Scientist: The target is an SCP-2 sterol transfer family protein from Actinomycetota.

Target sequence: MSTADTKALIAQVITGFQQEVPALQKLKLVFELELRGRGDIQLFRVEVPGPKITRDIASDAKVRLSVPRAEFNELAKDNTIRHWREQFQVGHVTASGPPEILKLIANVVLKQDERTRTRRLSARNSAA

Starting minibinder sequence: SDEIDEMVEAMEAMDDPDEKEAALERIRDRILERGGGDNAYMQIFMLALMAEASIEEARRRRAQ

Predicted structure:
Amino acid sequence: MSTADTKALIAQVITGFQQEVPALQKLKLVFELELRGRGDIQLFRVEVPGPKITRDIASDAKVRLSVPRAEFNELAKDNTIRHWREQFQVGHVTASGPPEILKLIANVVLKQDERTRTRRLSARNSAA
Amino acid sequence: SDEIDEMVEAMEAMDDPDEKEAALERIRDRILERGGGDNAYMQIFMLALMAEASIEEARRRRAQ
């Protein structure tokens, strides 16, 4: 698969998420996407919301997302958030980076919607 | 992770948006309790994406 084809798939995946979850437009992030092949690794710098994808070392990226190339291709063909979540659960897709950045990413959708509409219903007592 | 999947399915089946949000908070807490480091936060992120449309729809139905 060519670099141009791979960039198109990455953009397609990201655009699909942004269309399904408009709140993702609030996430501004540069991350490194690592695609692991048989004996080689492709690295992409991905800037969101854009998306803007370049085949380059992402020295400014705080987060790396690592995916086997075959799994990435399958996820792109049937691009649903459920399928991506499943791949994170089984460990085929992984992320790494500073915990504070990963935590901010994890909360970007919840904080925005929850705070404006439902804060009083956030039963803090369940923090046990 | 069977436990997490069951909790997610139960949350998605709820009608009350307040219950769904409370369930989502419990799922987040459970994922963090189990550990998993950086992947735990990304699992929570993906969960939030799945739940967002469902919770918003439930809110609109309630507000009508």
């Amino acid at each position: 698969m060519s670099t141009a084809d791979t960039k198109a798939l990455i953009a397609q995946v990201i655009t699909g998420f942004q269309q399904e979850v408009p709140a993702l437009q609030k996430l501004k992030l540069v991350f490194e996407l690592e695609l692991r092949g048989r004996g080689d690794i492709q690295l992409f710098r991905v800037e969101v919301p854009g998306p803007k994808i370049t085949r380059d070392i992402a020295s400014d990226a705080k987060v790396r997302l690592s995916v086997p190339r075959a799994e990435f291709n399958e996820l792109a063909k049937d691009n649903t958030i459920r399928h991506w979540r499943e791949q994170f659960q089984v460990g085929h897709v992984t992320a790494s980076g500073p915990p504070e950045i990963l935590k901010l990413i994890a909360n970007v959708v919840l904080k925005q919607d929850e705070r404006t509409r439902t804060r009083r219903l956030s039963a803090r007592n369940s923090a046990a | 992770s069977d436990e997490i999947d069951e909790m997610v399915e139960a949350m998605e089946a709820m009608d009350d948006p307040d219950e769904k949000e409370a369930a989502l908070e419990r799922i987040r807490d459970r994922i963090l309790e189990r550990g998993g480091g950086d992947n735990a936060y990304m699992q929570i992120f993906m969960l939030a994406l799945m739940a967002e449309a469902s919770i918003e729809e439930a809110r609109r139905r309630r507000a009508q």

Colleague: Every structure and outcome here reflects a computed view of the interface, not a lab measurement.

Scientist: In the first trial, does predicted binding go down after the binder substitutions N39E and M42F?

Colleague: Yes, sharply. In the binder's third helix, Asn39 touches target Thr94 and hydrogen-bonds to the backbone of Ala95, while Met42 rests against target Phe88, Ala95 and Leu102. The variant cannot be placed reliably. A new charge or a rigid ring may fit poorly here, but their effects can't be separated.

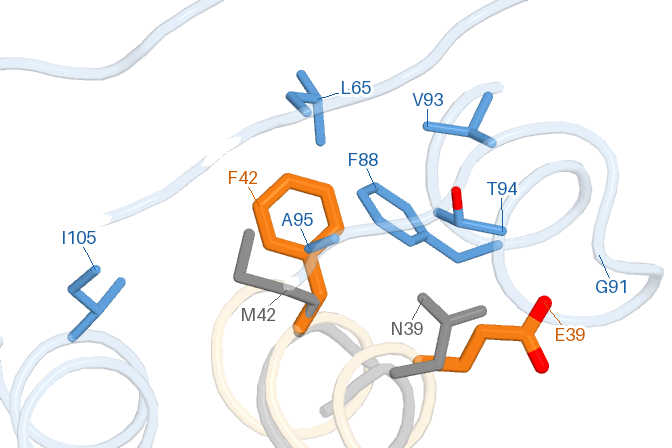
N39E and M42F on the earlier pose near target Phe88, Thr94 and Ala95, with old side chains gray, new ones orange and target residues blue. In every panel, a dashed line is a polar contact in that particular model; only those that persist from model to model count as bonds in the text.

Scientist: Does L49S tend to improve or spoil binding?

Colleague: It is predicted to spoil it badly. Binder Leu49, in the third helix, meets target Val21, Leu24 and Ile81. With serine, probably too small and polar for that hydrophobic patch, no dependable complex emerges.

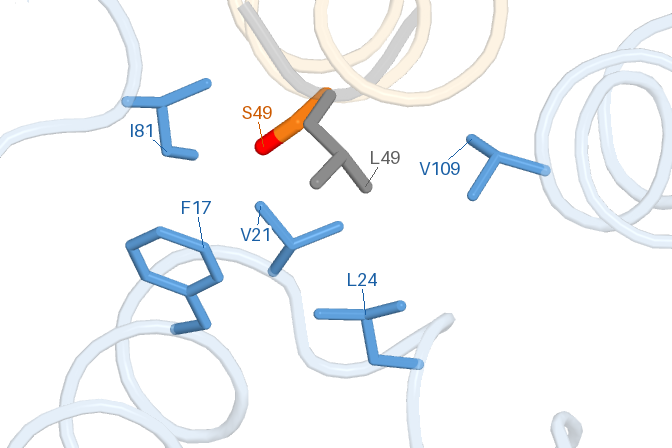
L49S on the earlier pose, near target Val21, Leu24 and Ile81.

Scientist: What consequence do L24F and F45Y have?

Colleague: Modelled binding becomes much weaker. The binder's Leu24, in its second helix, touches target Leu110, and its Phe45 sits against target Leu24, Ile105 and Ala106. The variant's placement is uncertain. Burying tyrosine's hydroxyl could be costly, though either substitution may be responsible.

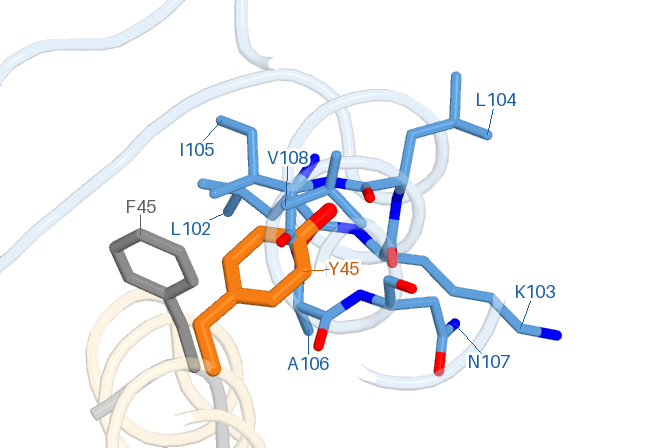
F45Y on the earlier pose, near target Ile105 and Ala106.

Scientist: Assuming the N39F variant were built, would it beat the current lead?

Colleague: Probably not; it is expected to fall far short. Phenylalanine's side chain cannot replace Asn39's hydrogen bond to the target backbone, which may be why no clear binding mode appears.

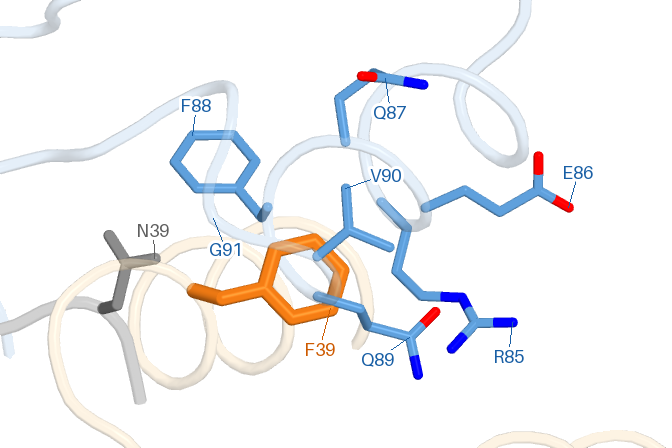
N39F on the earlier pose, near target Phe88 and Gln89.

Scientist: After M46W, does binding go down?

Colleague: No, predicted binding goes up, and this becomes the current lead. Binder Met46, in the third helix, contacts target Phe17, Ile81, Trp84, Arg85 and Phe88. Tryptophan keeps all but Ile81, and its broad ring plausibly suits the aromatic neighbors. Binder Gln43 and Phe45 gain contacts with target Phe88 and Val109, although Asn39 loses its hydrogen bond and Tyr41 leaves target Ala106.

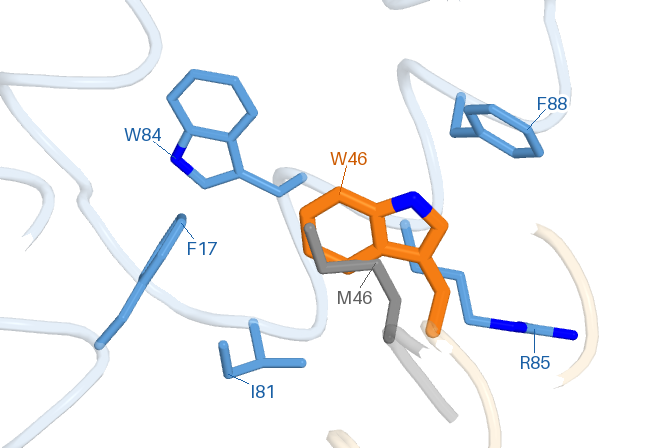
M46W among target Phe17, Trp84, Arg85 and Phe88.

Scientist: Do L24H and Y41M improve or spoil binding?

Colleague: They spoil it severely in the prediction, leaving no reliable arrangement. Binder Leu24 has no steady target contact in the current lead, whereas Tyr41, in the third helix, lies against target Leu102 and Lys103. Losing that ring is a plausible cause, but it isn't isolated.

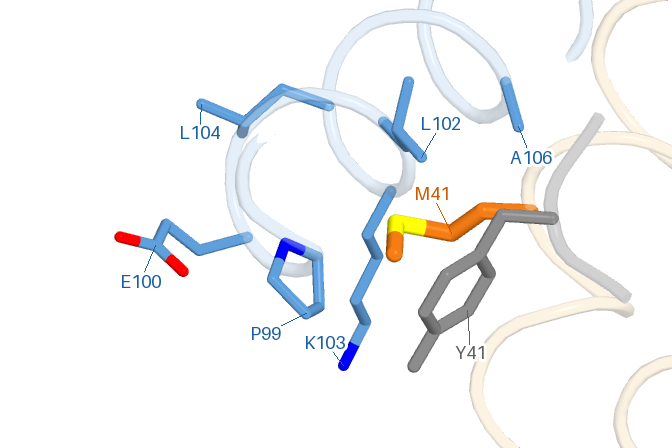
Y41M on the earlier pose, near target Leu102 and Lys103.

Scientist: What do E12R and L47F do to binding?

Colleague: Computed binding becomes weaker. Binder Glu12, in the first helix, forms a salt bridge with target Arg82, and arginine puts a like charge there instead. Binder Glu9 picks up a bridge to Arg82, and Phe47 leans on target Arg85, which leucine only grazed. Repulsion may outweigh those gains, though the phenylalanine could also contribute to the loss.

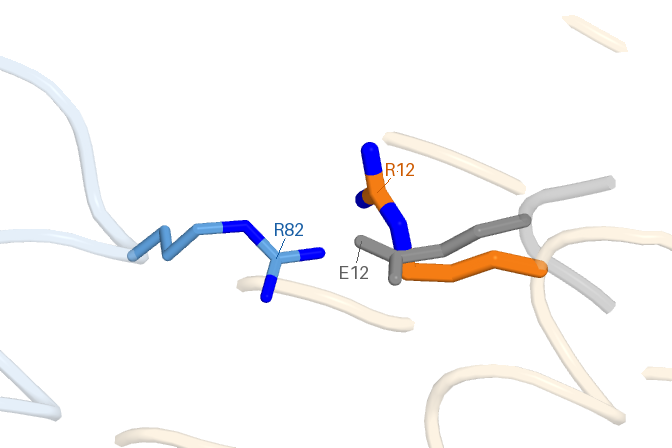
E12R beside target Arg82.

Scientist: Would a D5W variant beat the current lead?

Colleague: Probably not; it is predicted to be far weaker, with no settled position on the target. Binder Asp5, in the first helix, only brushes target Arg85 and Gln89 in this lead, so its contacts don't explain so large a loss.

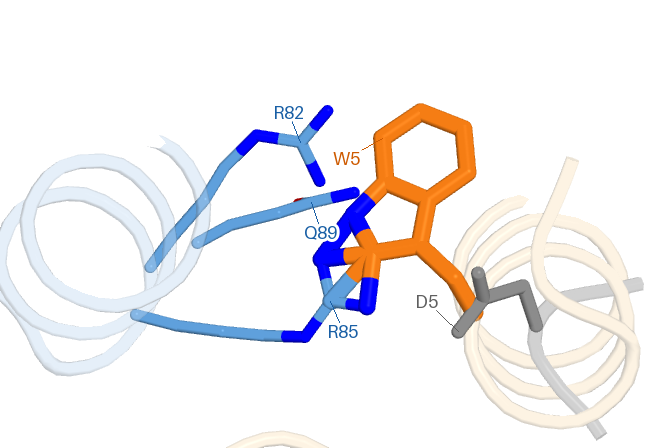
D5W near target Arg82, Arg85 and Gln89.

Scientist: Does binding drop after R28M and Y41L?

Colleague: Yes, predicted binding drops steeply, and the docking becomes uncertain. Binder Arg28, in the second helix, touches target Leu110 and forms a salt bridge with Asp113. The pair removes both that charge and the ring lying against target Leu102 and Lys103, and either loss could matter.

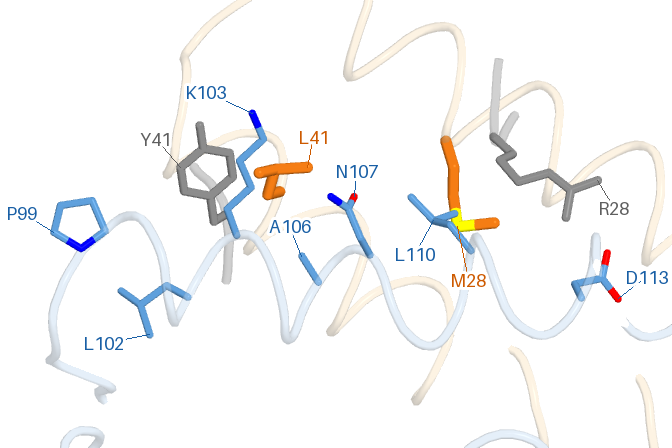
R28M and Y41L on the earlier pose, near target Leu102, Lys103, Leu110 and Asp113.

Scientist: Does L47I tend to help or hurt?

Colleague: It helps modelled binding greatly and joins Trp46 in the current lead. In the third helix, isoleucine settles against target Arg85, which leucine hardly reached, and binder Asn39 gains contact with target Phe88. Branching nearer the backbone may fit better against arginine's long side chain.

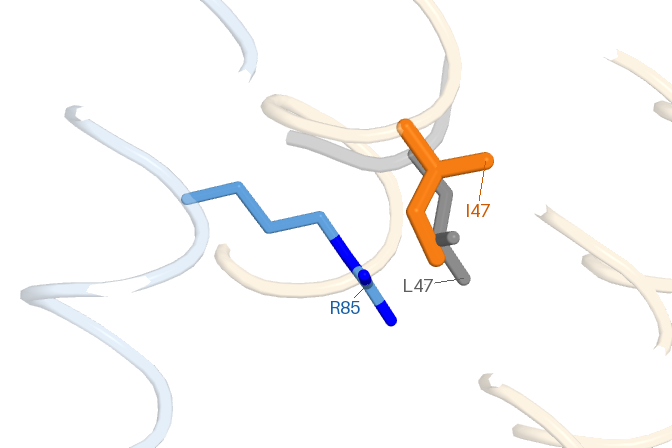
L47I beside target Arg85.

Scientist: What follows from V8D and E21Q?

Colleague: Predicted binding becomes much weaker. In the binder's first helix, Asp8 bridges to target Arg85, which valine only skimmed, but Asp5 loses the bonds it makes in this lead to target Arg85 and Gln89. In the second helix, Gln21 gives up glutamate's salt bridges to target Arg117 and Arg120, and binder Glu25 loses its bridge to Arg117. The new charge pair apparently cannot repay those losses.

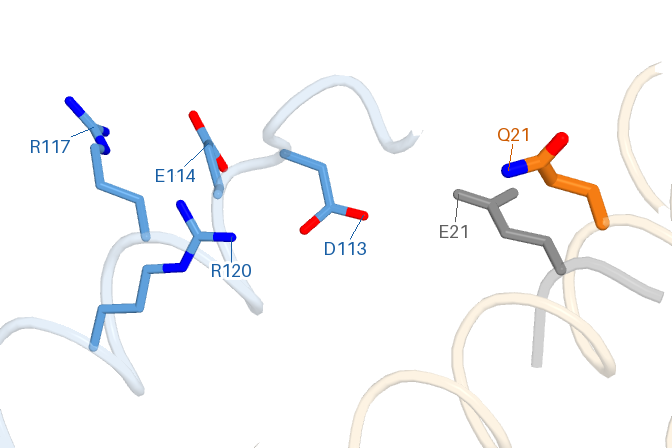
E21Q near target Asp113, Arg117 and Arg120.

Scientist: If A48I were built, would it outdo the current lead?

Colleague: Probably not; it is computed to fall well behind. Binder Ala48, in the third helix, nestles against target Val109 and Leu110. Isoleucine keeps only Val109, and binder Leu24 also loses Leu110, although Phe45 reaches target Leu27. The spot may have little room for bulk.

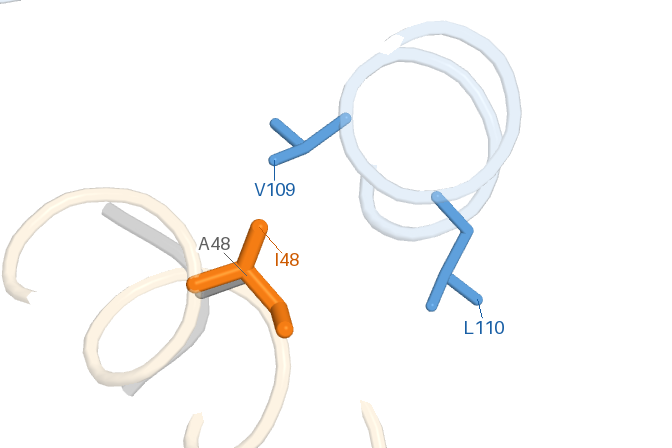
A48I beside target Val109 and Leu110.

Scientist: After Y41D, does binding go down?

Colleague: Yes, predicted binding falls a long way, and no trustworthy complex remains. Short, charged aspartate is presumably a poor replacement for a ring covering target Leu102 and Lys103, despite the lysine's positive charge.

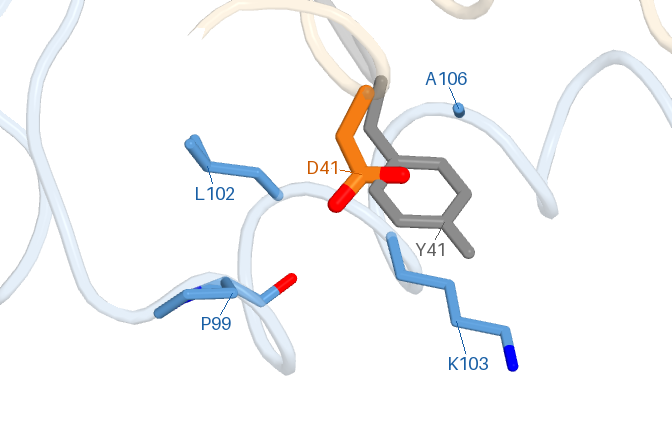
Y41D on the earlier pose, near target Leu102 and Lys103.

Scientist: Do L24M and E25D improve or spoil binding?

Colleague: They seem to do neither in the prediction, so the current lead stays. Binder Met24 touches target Leu110 as leucine did. The shorter Asp25 scarcely reaches target Arg117, suggesting that Glu25's salt bridge is dispensable here.

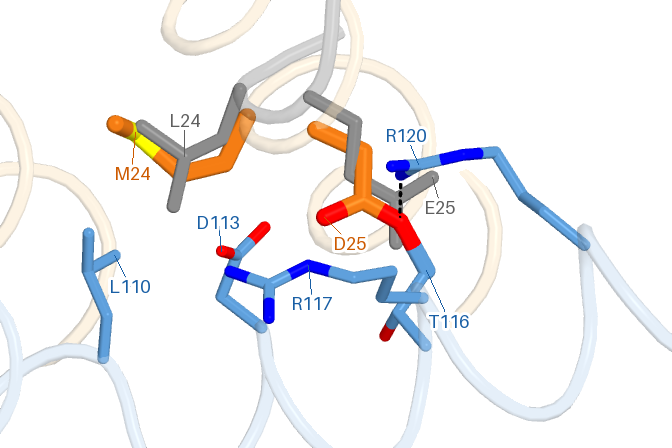
L24M and E25D near target Leu110 and Arg117.

Scientist: What consequence do L24Y and I47V have?

Colleague: Modelled binding becomes stronger, and both are carried forward. Binder Tyr24 and Val47 keep their predecessors' contacts with target Leu110 and Arg85, respectively. Binder Glu52 no longer sits close to target Asp113, which may ease repulsion, but neither substitution can take the credit alone.

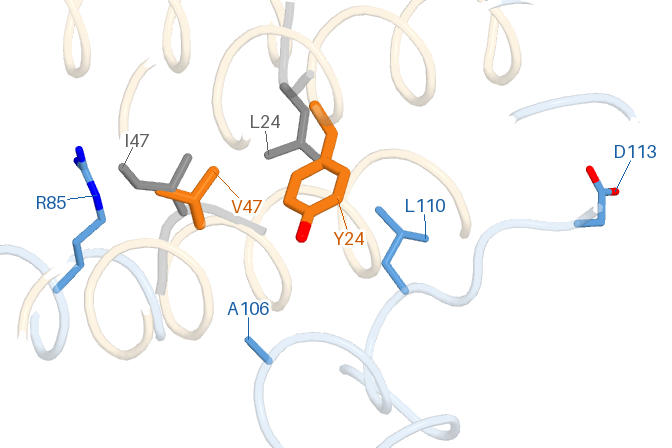
L24Y and I47V with target Leu110 and Arg85.

Scientist: Would A48I, made on this new lead, beat it?

Colleague: Probably not; it is again expected to fall far short. Alanine here touches target Val109, and isoleucine adds Leu110, but binder Glu52 is back near the like-charged target Asp113. Both trials suggest that bulk at this position disturbs the surrounding fit, even when it adds contact.

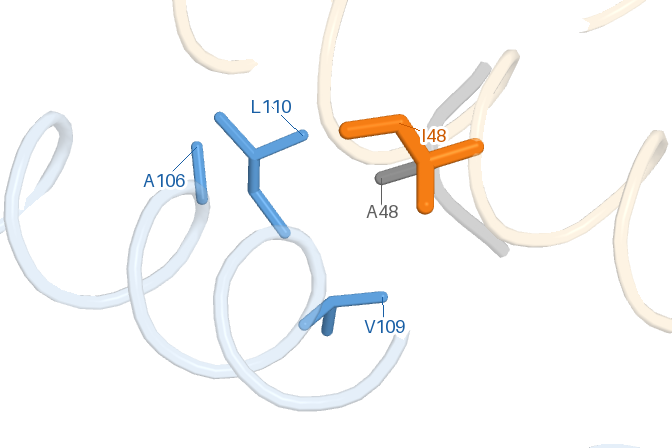
A48I near target Ala106, Val109 and Leu110.

Scientist: Does binding decline with D38W?

Colleague: Yes, heavily, according to the prediction. Binder Asp38, early in the third helix, touches target Pro99. Tryptophan spreads over target Val63, Ala95 through Pro99, and Leu102, and hydrogen-bonds to Ala95's backbone. However, binder Asn39 loses target Phe88, and Phe45 loses target Ala106 and Val109. The large ring may gain its foothold at the expense of the rest of the helix.

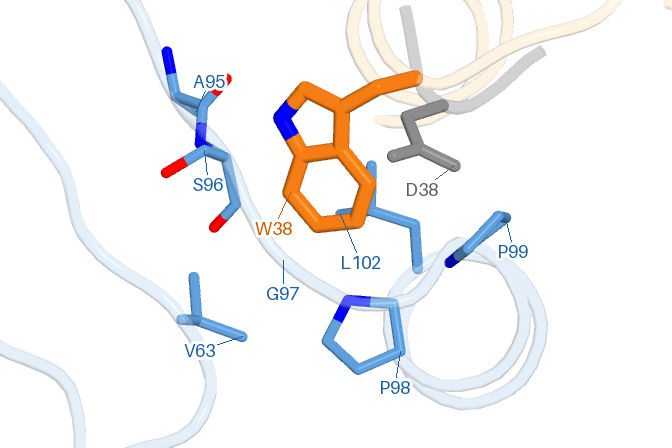
D38W among target Val63, Ala95, Pro99 and Leu102.

Scientist: Do D18Y and Y24L tend to help or hurt?

Colleague: Neither; predicted binding stays about level, and they aren't kept. In the second helix, Tyr18 rests on target Arg120, whereas aspartate grazed Arg119, and binder Leu24 retains tyrosine's contact with target Leu110. Binder Ile44 gains Leu110 while Gln43 loses target Phe88, perhaps an even trade.

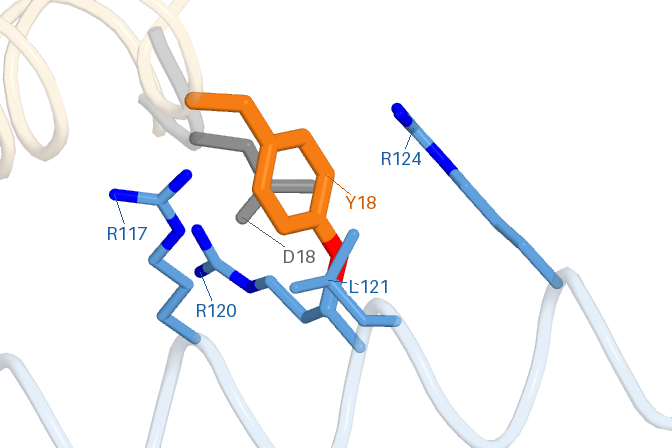
D18Y near target Arg117, Arg120 and Arg124.

Scientist: What effect do D38P and W46M have?

Colleague: Computed binding becomes stronger, and both are kept. Binder Pro38 trades target Pro99 for Ala95, Ser96 and Leu102, while Met46 trades target Phe17 for Ile81. Binder Asp2 gains bonds to target Arg85 and Gln89, although Asp5 loses Gln89, and Met42 and Phe45 lose target Leu102 and Val109, respectively. Proline often suits the start of a helix, but this trial doesn't isolate it.

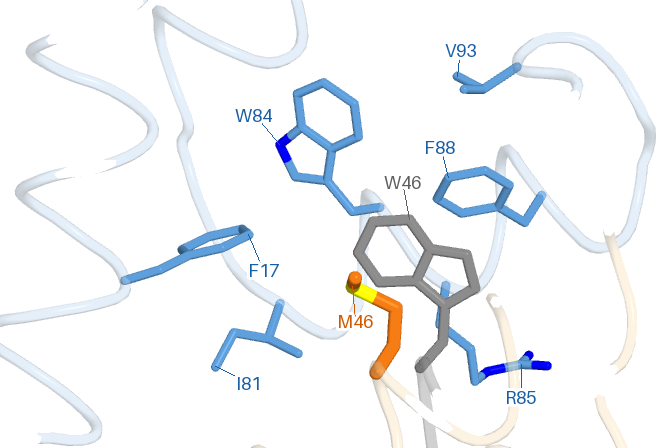
W46M among target Phe17, Ile81, Trp84 and Phe88.

Scientist: Which design ranks best overall?

Colleague: That last variant, which is predicted to bind far better than the start and has a confidently modelled interface. It differs by L24Y, D38P and L47V.

Final sequence: SDEIDEMVEAMEAMDDPDEKEAAYERIRDRILERGGGPNAYMQIFMVALMAEASIEEARRRRAQ

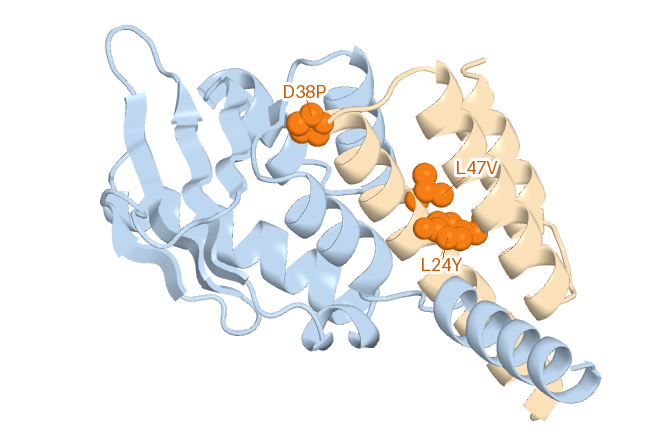
The final complex, with the target pale blue, the binder pale orange and the side chains changed by L24Y, D38P and L47V as orange spheres.

Scientist: What does this target want from a binder?

Colleague: The predictions favor a largely hydrophobic third helix. Binder Phe45 and Leu49 cover the patch around target Leu24, Tyr41 lies on target Leu102 and Lys103, and Met42 and either methionine or tryptophan at 46 meet target Phe88. Binder Asn39 supplies hydrogen bonds to the target backbone. The better designs have isoleucine or valine at 47 and keep a small alanine at 48. The best has proline at 38, while binder position 24 accepts leucine, methionine or tyrosine.

Around that core, the predictions favor acidic side chains in the first two helices, such as Asp5, Glu12 and Glu21, facing the target's arginines. They disfavor serine at 49, aspartate at 41, isoleucine at 48, phenylalanine at 39 and tryptophan at 5 or 38. Extra contact from a bulky side chain appears to be a poor trade when it unsettles the neighboring residues.